# Designing a minibinder against replication factor A protein 3

The site on replication factor A protein 3 from Mortierellaceae posed a mixed chemical problem. A helix and its flanking loops presented aromatic and aliphatic side chains among lysines, an aspartate and exposed backbone. A binder had to cover the nonpolar surface without leaving the polar groups short of partners. All structures and binding effects described here were computed, not measured.

Target sequence: MSLPTTKRINSAMLQSNIGETVRFVGELKGRQDNVATFLSSDKGTVMVHMSDGAQYGTKYMEIIGTVNGDRSINEMTSSNFGHSFDLETYDAMIVKAQKFPSVFT

Starting binder, 85 residues: DKAKELKEKIREFVIGVIDILVDDSEDDPKDEKAIKKAKEYLKKFKEFVYNNLKYDDDDDVRELILVNGVKFLDILESIIEKLEK

Computed backbone of the complex, before any changes:
């Protein structure tokens, strides 16, 4: 069984990926109940619906999840990206990778 | 300062690898020459990351290298592995 690849996206790319499973990396800005608010690598705000038992343990997080019609993300899994992750470099990388989005995952 | 300098260098390595894979591929991401060149550059990035981990005892610098160096290495290695298949 092979797992599908997931595109690395920023907030500007959410609209064109509605219904898709994506990889999102952002800075955790706040949380209310099961909804987390993130600052994306391109400075947009992204709402993430946390999965049951999810623990967002660091300032920067990777979220894999499905994009809703309102451009929020339903989280399937998460990974801690630490407290000093360079979102600016990450954004520069994924913008260049738009040429081959299914490969640069 | 040291942290800013390291972030800039890591950015140079990350963008350098991606530029090789995107620009040198001539719209073929599985171009063998581009992959080979990118792997050589990634090897230099890996050496940079681990040398800085070995020799720095500043906790903020070490955390920056662990977070940015290793995370970006993992991403780039995964991309290249997929291209080689």
């Amino acid at each position: 069984m092979s797992l599908p690849t997931t595109k690395r996206i920023n907030s500007a790319m959410l609209q064109s990926n509605i219904g898709e499973t994506v990889r999102f990396v952002g800075e955790l800005k706040g949380r209310q109940d099961n909804v987390a608010t993130f600052l994306s690598s391109d400075k947009g705000t992204v709402m993430v619906h946390m999965s049951d038992g999810a623990q967002y343990g660091t300032k920067y997080m990777e979220i894999i999840g499905t994009v809703n019609g309102d451009r929020s993300i339903n989280e399937m899994t998460s990974s801690n990206f630490g407290h000093s992750f360079d979102l600016e470099t990450y954004d520069a990388m994924i913008v260049k990778a738009q040429k081959f989005p299914s490969v640069f995952t | 300062d040291k942290a800013k300098e390291l972030k800039e260098k890591i950015r140079e390595f990350v963008i350098g690898v991606i530029d090789i894979l995107v620009d040198d591929s001539e719209d073929d991401p599985k171009d063998e020459k581009a992959i080979k060149k990118a792997k050589e550059y990634l090897k230099k990035f890996k050496e940079f990351v681990y040398n800085n981990l070995k020799y720095d005892d500043d906790d903020d610098v070490r955390e920056l290298i662990l977070v940015n160096g290793v995370k970006f290495l993992d991403i780039l290695e995964s991309i290249i592995e997929k291209l080689e298949k």

In the starting model, binder helices 1 and 3 lay against the target, helped by the loop after helix 1. Each trial altered the reference, meaning the best design up to that point. Substitutions always refer to the binder.

Trial 1. The D27→S substitution seemed to do nothing to predicted binding. In the loop after helix 1, D27 had formed a salt bridge with target K99. The short, neutral serine only grazed target F100, and the backbone hydrogen bond from binder V22 to K99 also disappeared. The bridge may have been worth little, as is common for ion pairs exposed to water.

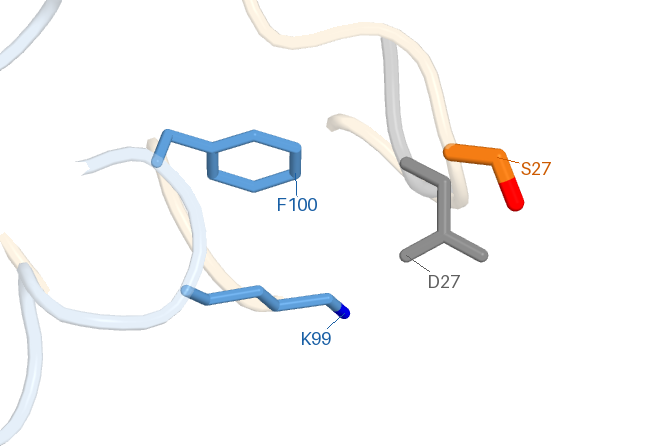
D27→S beside target K99 and F100, with the old side chain gray, the new one orange and target residues blue. The close-ups each come from a single predicted structure, whose polar contacts are dashed; the text goes by what most predictions agree on, which may be fewer bonds.

Trial 2. The binder bearing D27→T was predicted to perform like the reference. Threonine likewise gave up the salt bridge and just brushed target F100, while binder V22 lost its hydrogen bond and packing with target K99. This again suggested that the charge at position 27 was dispensable. D27 was retained.

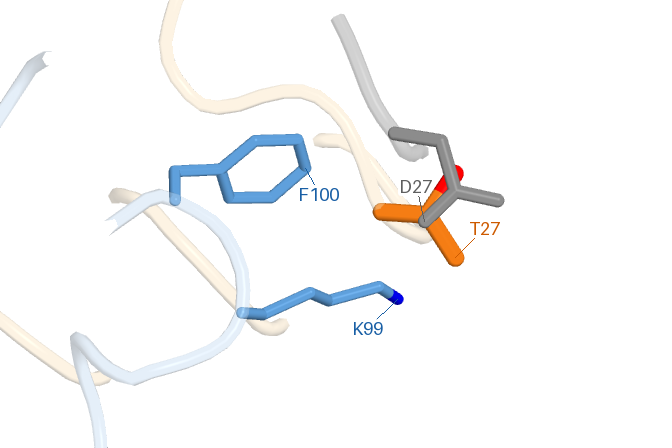
D27→T with target K99 and F100.

Trial 3. L83→V gave a computed result about level with the reference. At the end of helix 3, leucine had rested on target V103, and valine met both V103 and F104. Binder V22 and D27 lost their contacts with target K99. A smaller aliphatic residue apparently served this nonpolar patch adequately, but it was not adopted.

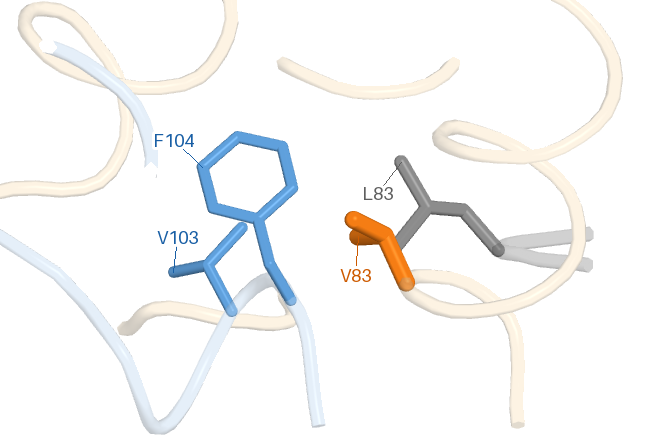
L83→V with target V103 and F104.

Trial 4. Versus the reference, the I79→V variant was predicted to be an equally good binder. On helix 3, isoleucine had contacted target F104, whereas valine touched V103 as well. The salt bridge from binder D27 was lost again. Trimming a methyl group brought no evident benefit, and the starting design remained the reference.

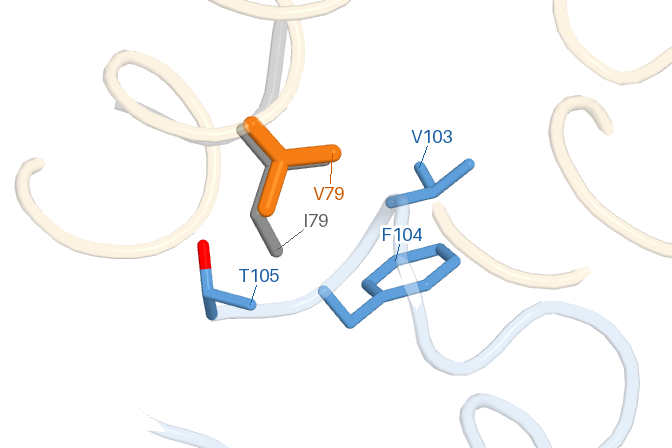
I79→V with target V103, F104 and T105.

Trial 5. S25→D with F72→R was expected to weaken binding severely. S25, on helix 1, had only skimmed target F100, but F72, on helix 3, had nestled among target F85, T89, Y90 and M93. The variant could not be placed on the target reliably, so its contacts were unknown. Burying arginine's charge in that hydrophobic cluster was a plausible cause, although the aspartate could have contributed. Both were discarded.

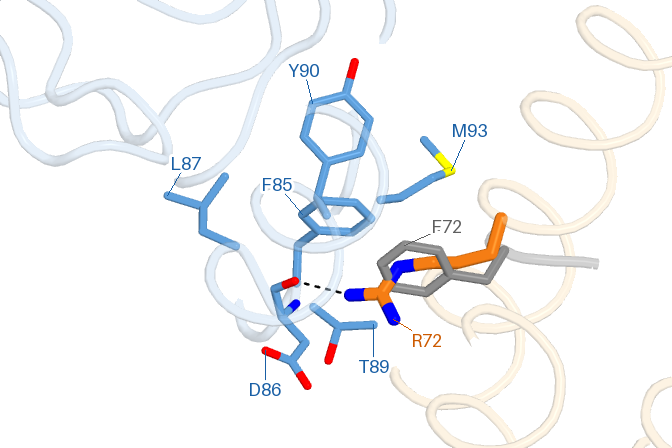
F72→R with target F85, D86, L87, T89, Y90 and M93.

Trial 6. When V67→D was introduced into the reference, predicted binding improved. On helix 3, valine had leaned against target F85. Aspartate instead lay against target G82 and hydrogen-bonded to the backbone of H83 and S84 and to the S84 side chain, while binder E63 lost its bond to S84. A short polar group probably suited this loop's exposed backbone better than a hydrocarbon did. The variant became the reference.

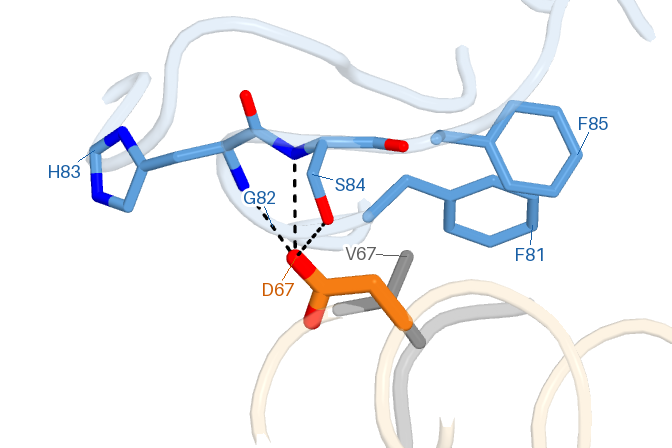
V67→D with target F81, G82, H83, S84 and F85.

Trial 7. F72→Q with I79→Y, both on helix 3, appeared to help predicted binding. Glutamine kept phenylalanine's contact with target F85, gave up T89, Y90 and M93, and hydrogen-bonded to the D86 backbone. Tyrosine extended position 79 from target F104 alone to R8, M93 and A97 as well. Binder I18 gained target A97, and V22 shifted its packing from target K99 to K96. Binder E63 regained its bond to target S84, while D67 and N68 each lost one there. The new ring may have replaced lost nonpolar coverage while the amide satisfied backbone, but neither substitution could be credited alone. Both joined D67 in the reference.

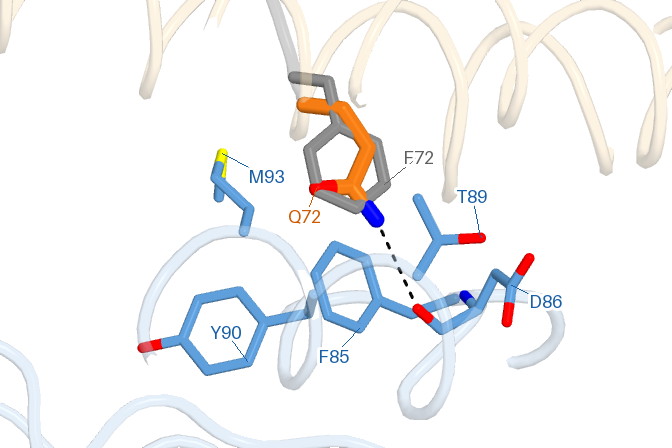
F72→Q with target F85, D86, T89, Y90 and M93.

Trial 8. The binder bearing D23→S fell far short of the reference in the predictions. Both side chains at this helix 1 position made only marginal contact with target K99, so direct contacts did not explain the drop. Farther away, binder Q72 lost its bond to target D86 and Y79 left target R8, although binder V22 regained target K99 and N68 regained target S84. The aspartate may have offered longer-range attraction to the target's lysines, and it was kept.

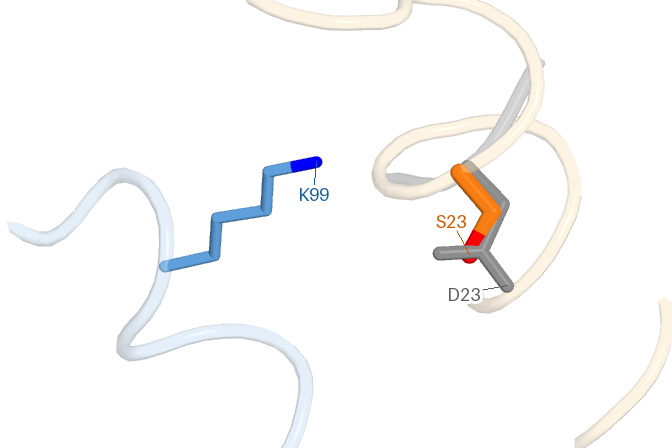
D23→S with target K99.

Trial 9. For E32→K, the computed comparison with the reference was roughly a tie. Neither side chain at this helix 2 position held a lasting contact with the target, and the only loss was between binder I18 and target A97. The charge reversal was probably tolerated because it lay outside the interface. The reference stood.

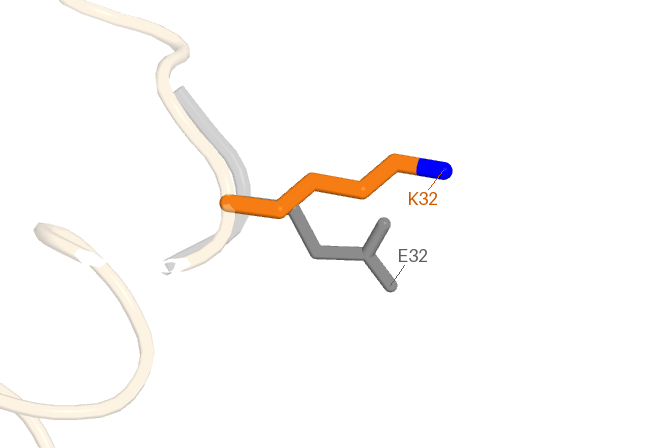
E32→K, with no target residue near enough to be drawn.

Trial 10. Against the reference, the variant with D19→F and L83→E was predicted to be a much weaker binder. On helix 1, D19 had packed against target K96 and formed a salt bridge with it, whereas phenylalanine found no steady partner. In this reference L83 covered target V103 and F104, but glutamate scarcely reached F104. The binder shifted, pulling I15 off target A92 and K96 and I18 off target A97. Removing an ion pair and putting charge by a nonpolar patch could each have hurt. Neither substitution was kept.

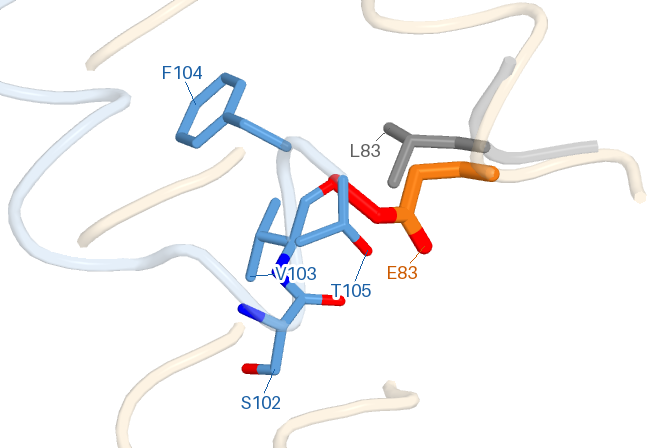
L83→E with target S102, V103, F104 and T105.

Trial 11. Q72→I with L83→I was expected to weaken binding sharply. Isoleucine at 72 touched target F85 and M93 but could not make glutamine's hydrogen bond to the D86 backbone. Isoleucine at 83 kept leucine's partners, target V103 and F104. Binder Y79 lost target R8, I18 traded target A97 for F104, and N68 regained its bond to target S84. The contacts pointed more toward position 72, though the pairing left that unproven. Both were dropped.

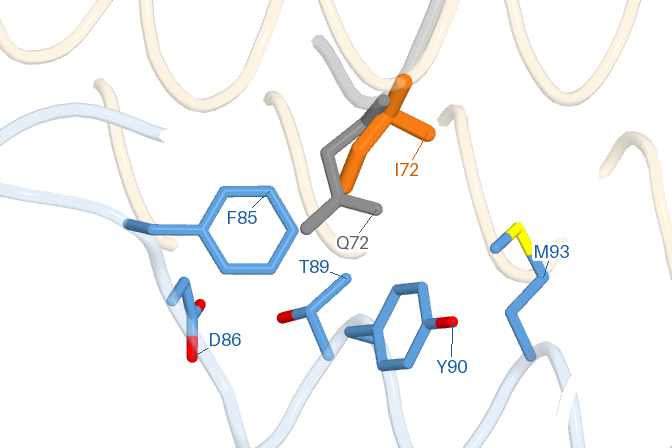
Q72→I with target F85, D86, T89, Y90 and M93.

Trial 12. With D27→G in the reference, predicted binding declined. By this stage D27 only grazed target F100, as did glycine. Binder D23 gained a salt bridge with target K99, but Y79 lost target R8 and K82 lost its bond to the target T105 backbone. Since serine and threonine had been tolerated, albeit in an earlier reference, added loop flexibility seemed a likelier cause than lost charge. D27 stayed.

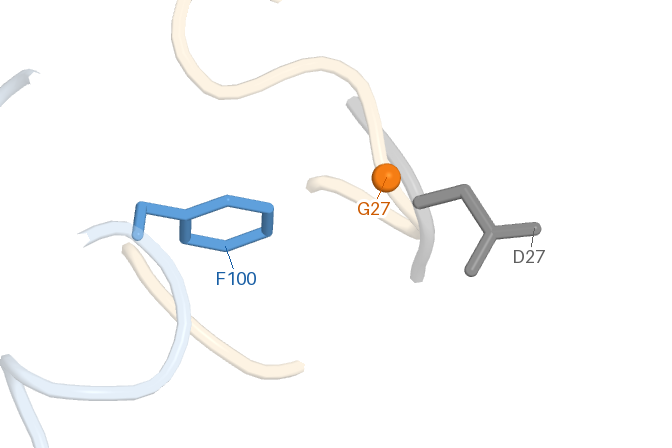
D27→G with target F100.

Trial 13. The L83→F substitution seemed to hurt modelled binding. Leucine had spanned target V103 and F104, while phenylalanine reached only V103, and binder I18 lost target A97. Given the earlier tolerance of valine, the rigid ring was perhaps too bulky to settle into this patch. Leucine was retained.

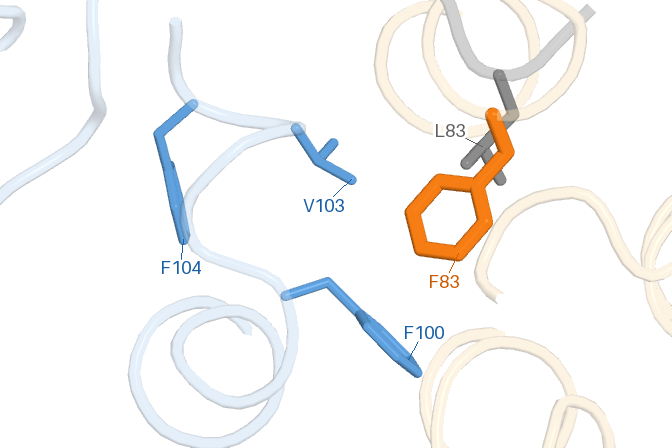
L83→F with target F100, V103 and F104.

Trial 14. The binder bearing I15→L was predicted to match the reference. On helix 1, isoleucine had lain against target A92 and K96, and leucine kept only A92. This position apparently accepted either branching pattern, and the reference was unchanged.

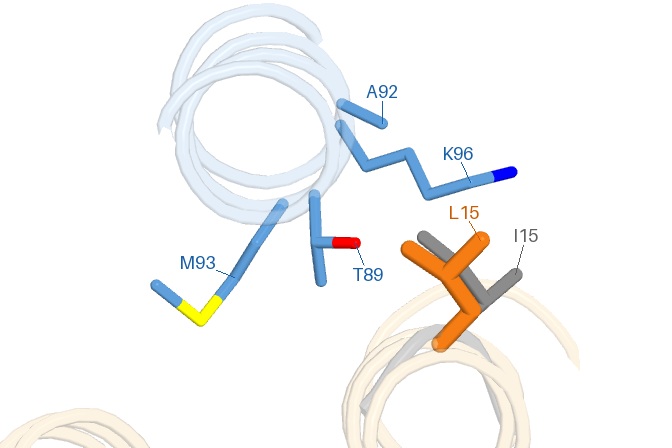
I15→L with target T89, A92, M93 and K96.

Trial 15. D67→N with K82→A came out about even with the reference in the calculations. Asparagine packed against target F81 and G82 without aspartate's bonds to the H83 and S84 backbone, while binder E63 picked up a bond to the H83 backbone. Near the end of helix 3, alanine lost lysine's hydrogen bond to target T105 and only brushed V103 and T105. Those particular bonds thus looked nonessential, perhaps because E63 compensated in part. The pair was not adopted.

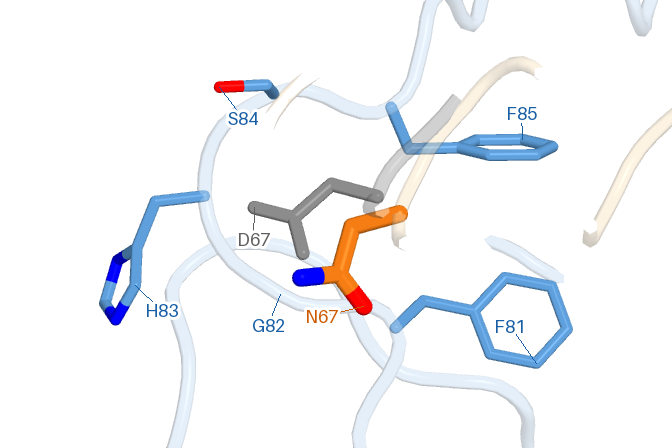
D67→N with target F81, G82, H83, S84 and F85.

Trial 16. Relative to the reference, the V14→T variant was predicted to be the weaker binder. Both residues sat on helix 1 against target T89 and M93, but threonine replaced a methyl with a hydroxyl, which was probably costly to bury there. Binder Q72 also lost its bond to target D86, while N68 regained its bond to target S84. Valine was kept.

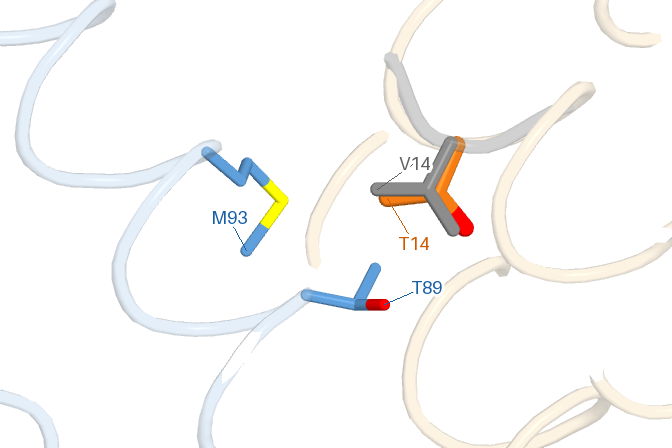
V14→T with target T89 and M93.

Trial 17. L64→V was expected to leave binding essentially unchanged. Leucine and valine at this helix 3 position both made only glancing contact with target S84, so there was presumably little to gain or lose. The reference was retained.

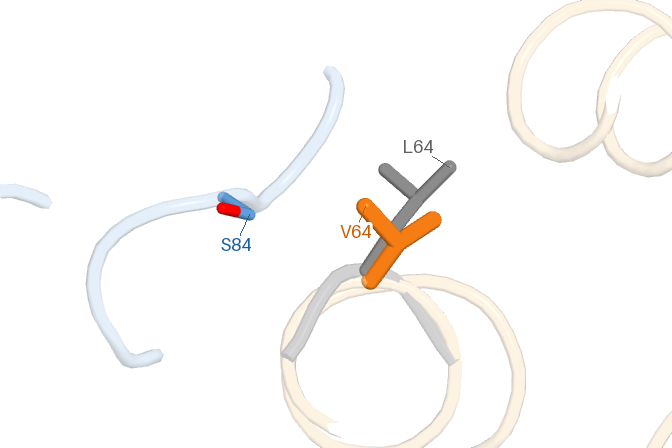
L64→V with target S84.

The best design overall came from trial 7 and carried V67→D, F72→Q and I79→Y. Its predicted binding was far better than that of the starting design, and its interface was modelled with confidence.

Final binder: DKAKELKEKIREFVIGVIDILVDDSEDDPKDEKAIKKAKEYLKKFKEFVYNNLKYDDDDDVRELILDNGVKQLDILESYIEKLEK

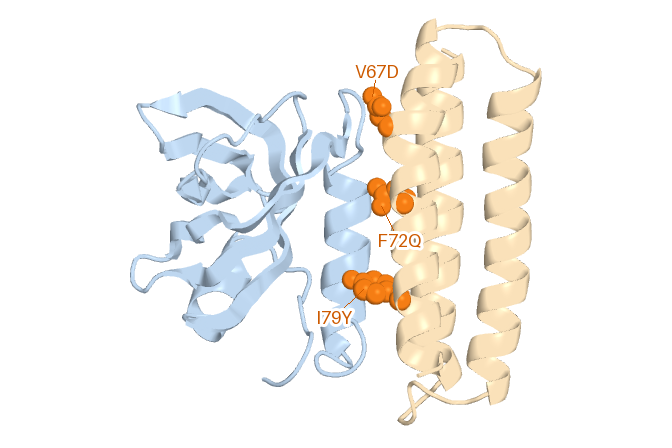
The final complex, with the target pale blue, the binder pale orange and side chains that differ from the start shown as orange spheres.

The predictions favored a binder that was polar along the target loop from G82 to D86 and largely nonpolar over target M93, A97, V103 and F104. At the loop, they favored aspartate over valine at binder position 67, supported by hydrogen bonds from binder E63, N68 and Q72. Glutamine at 72 was favored together with tyrosine at 79, whose ring spanned target R8, M93, A97 and F104. Binder V14, I18, L21, V22, I75 and L76 supplied further nonpolar cover, of which only V14 was varied. Position 83 suited a modest aliphatic side chain such as leucine or valine.

The predictions also favored keeping binder D23 near target K99 and, less certainly, D19 against target K96. They argued against serine at binder position 23, threonine at 14, glycine at 27 and phenylalanine at 83. Arginine or isoleucine at 72, aspartate at 25, phenylalanine at 19 and glutamate or isoleucine at 83 appeared only in strongly disfavored pairs, so their individual costs remained uncertain. Binder positions 15, 32 and 64 tolerated the substitutions tried.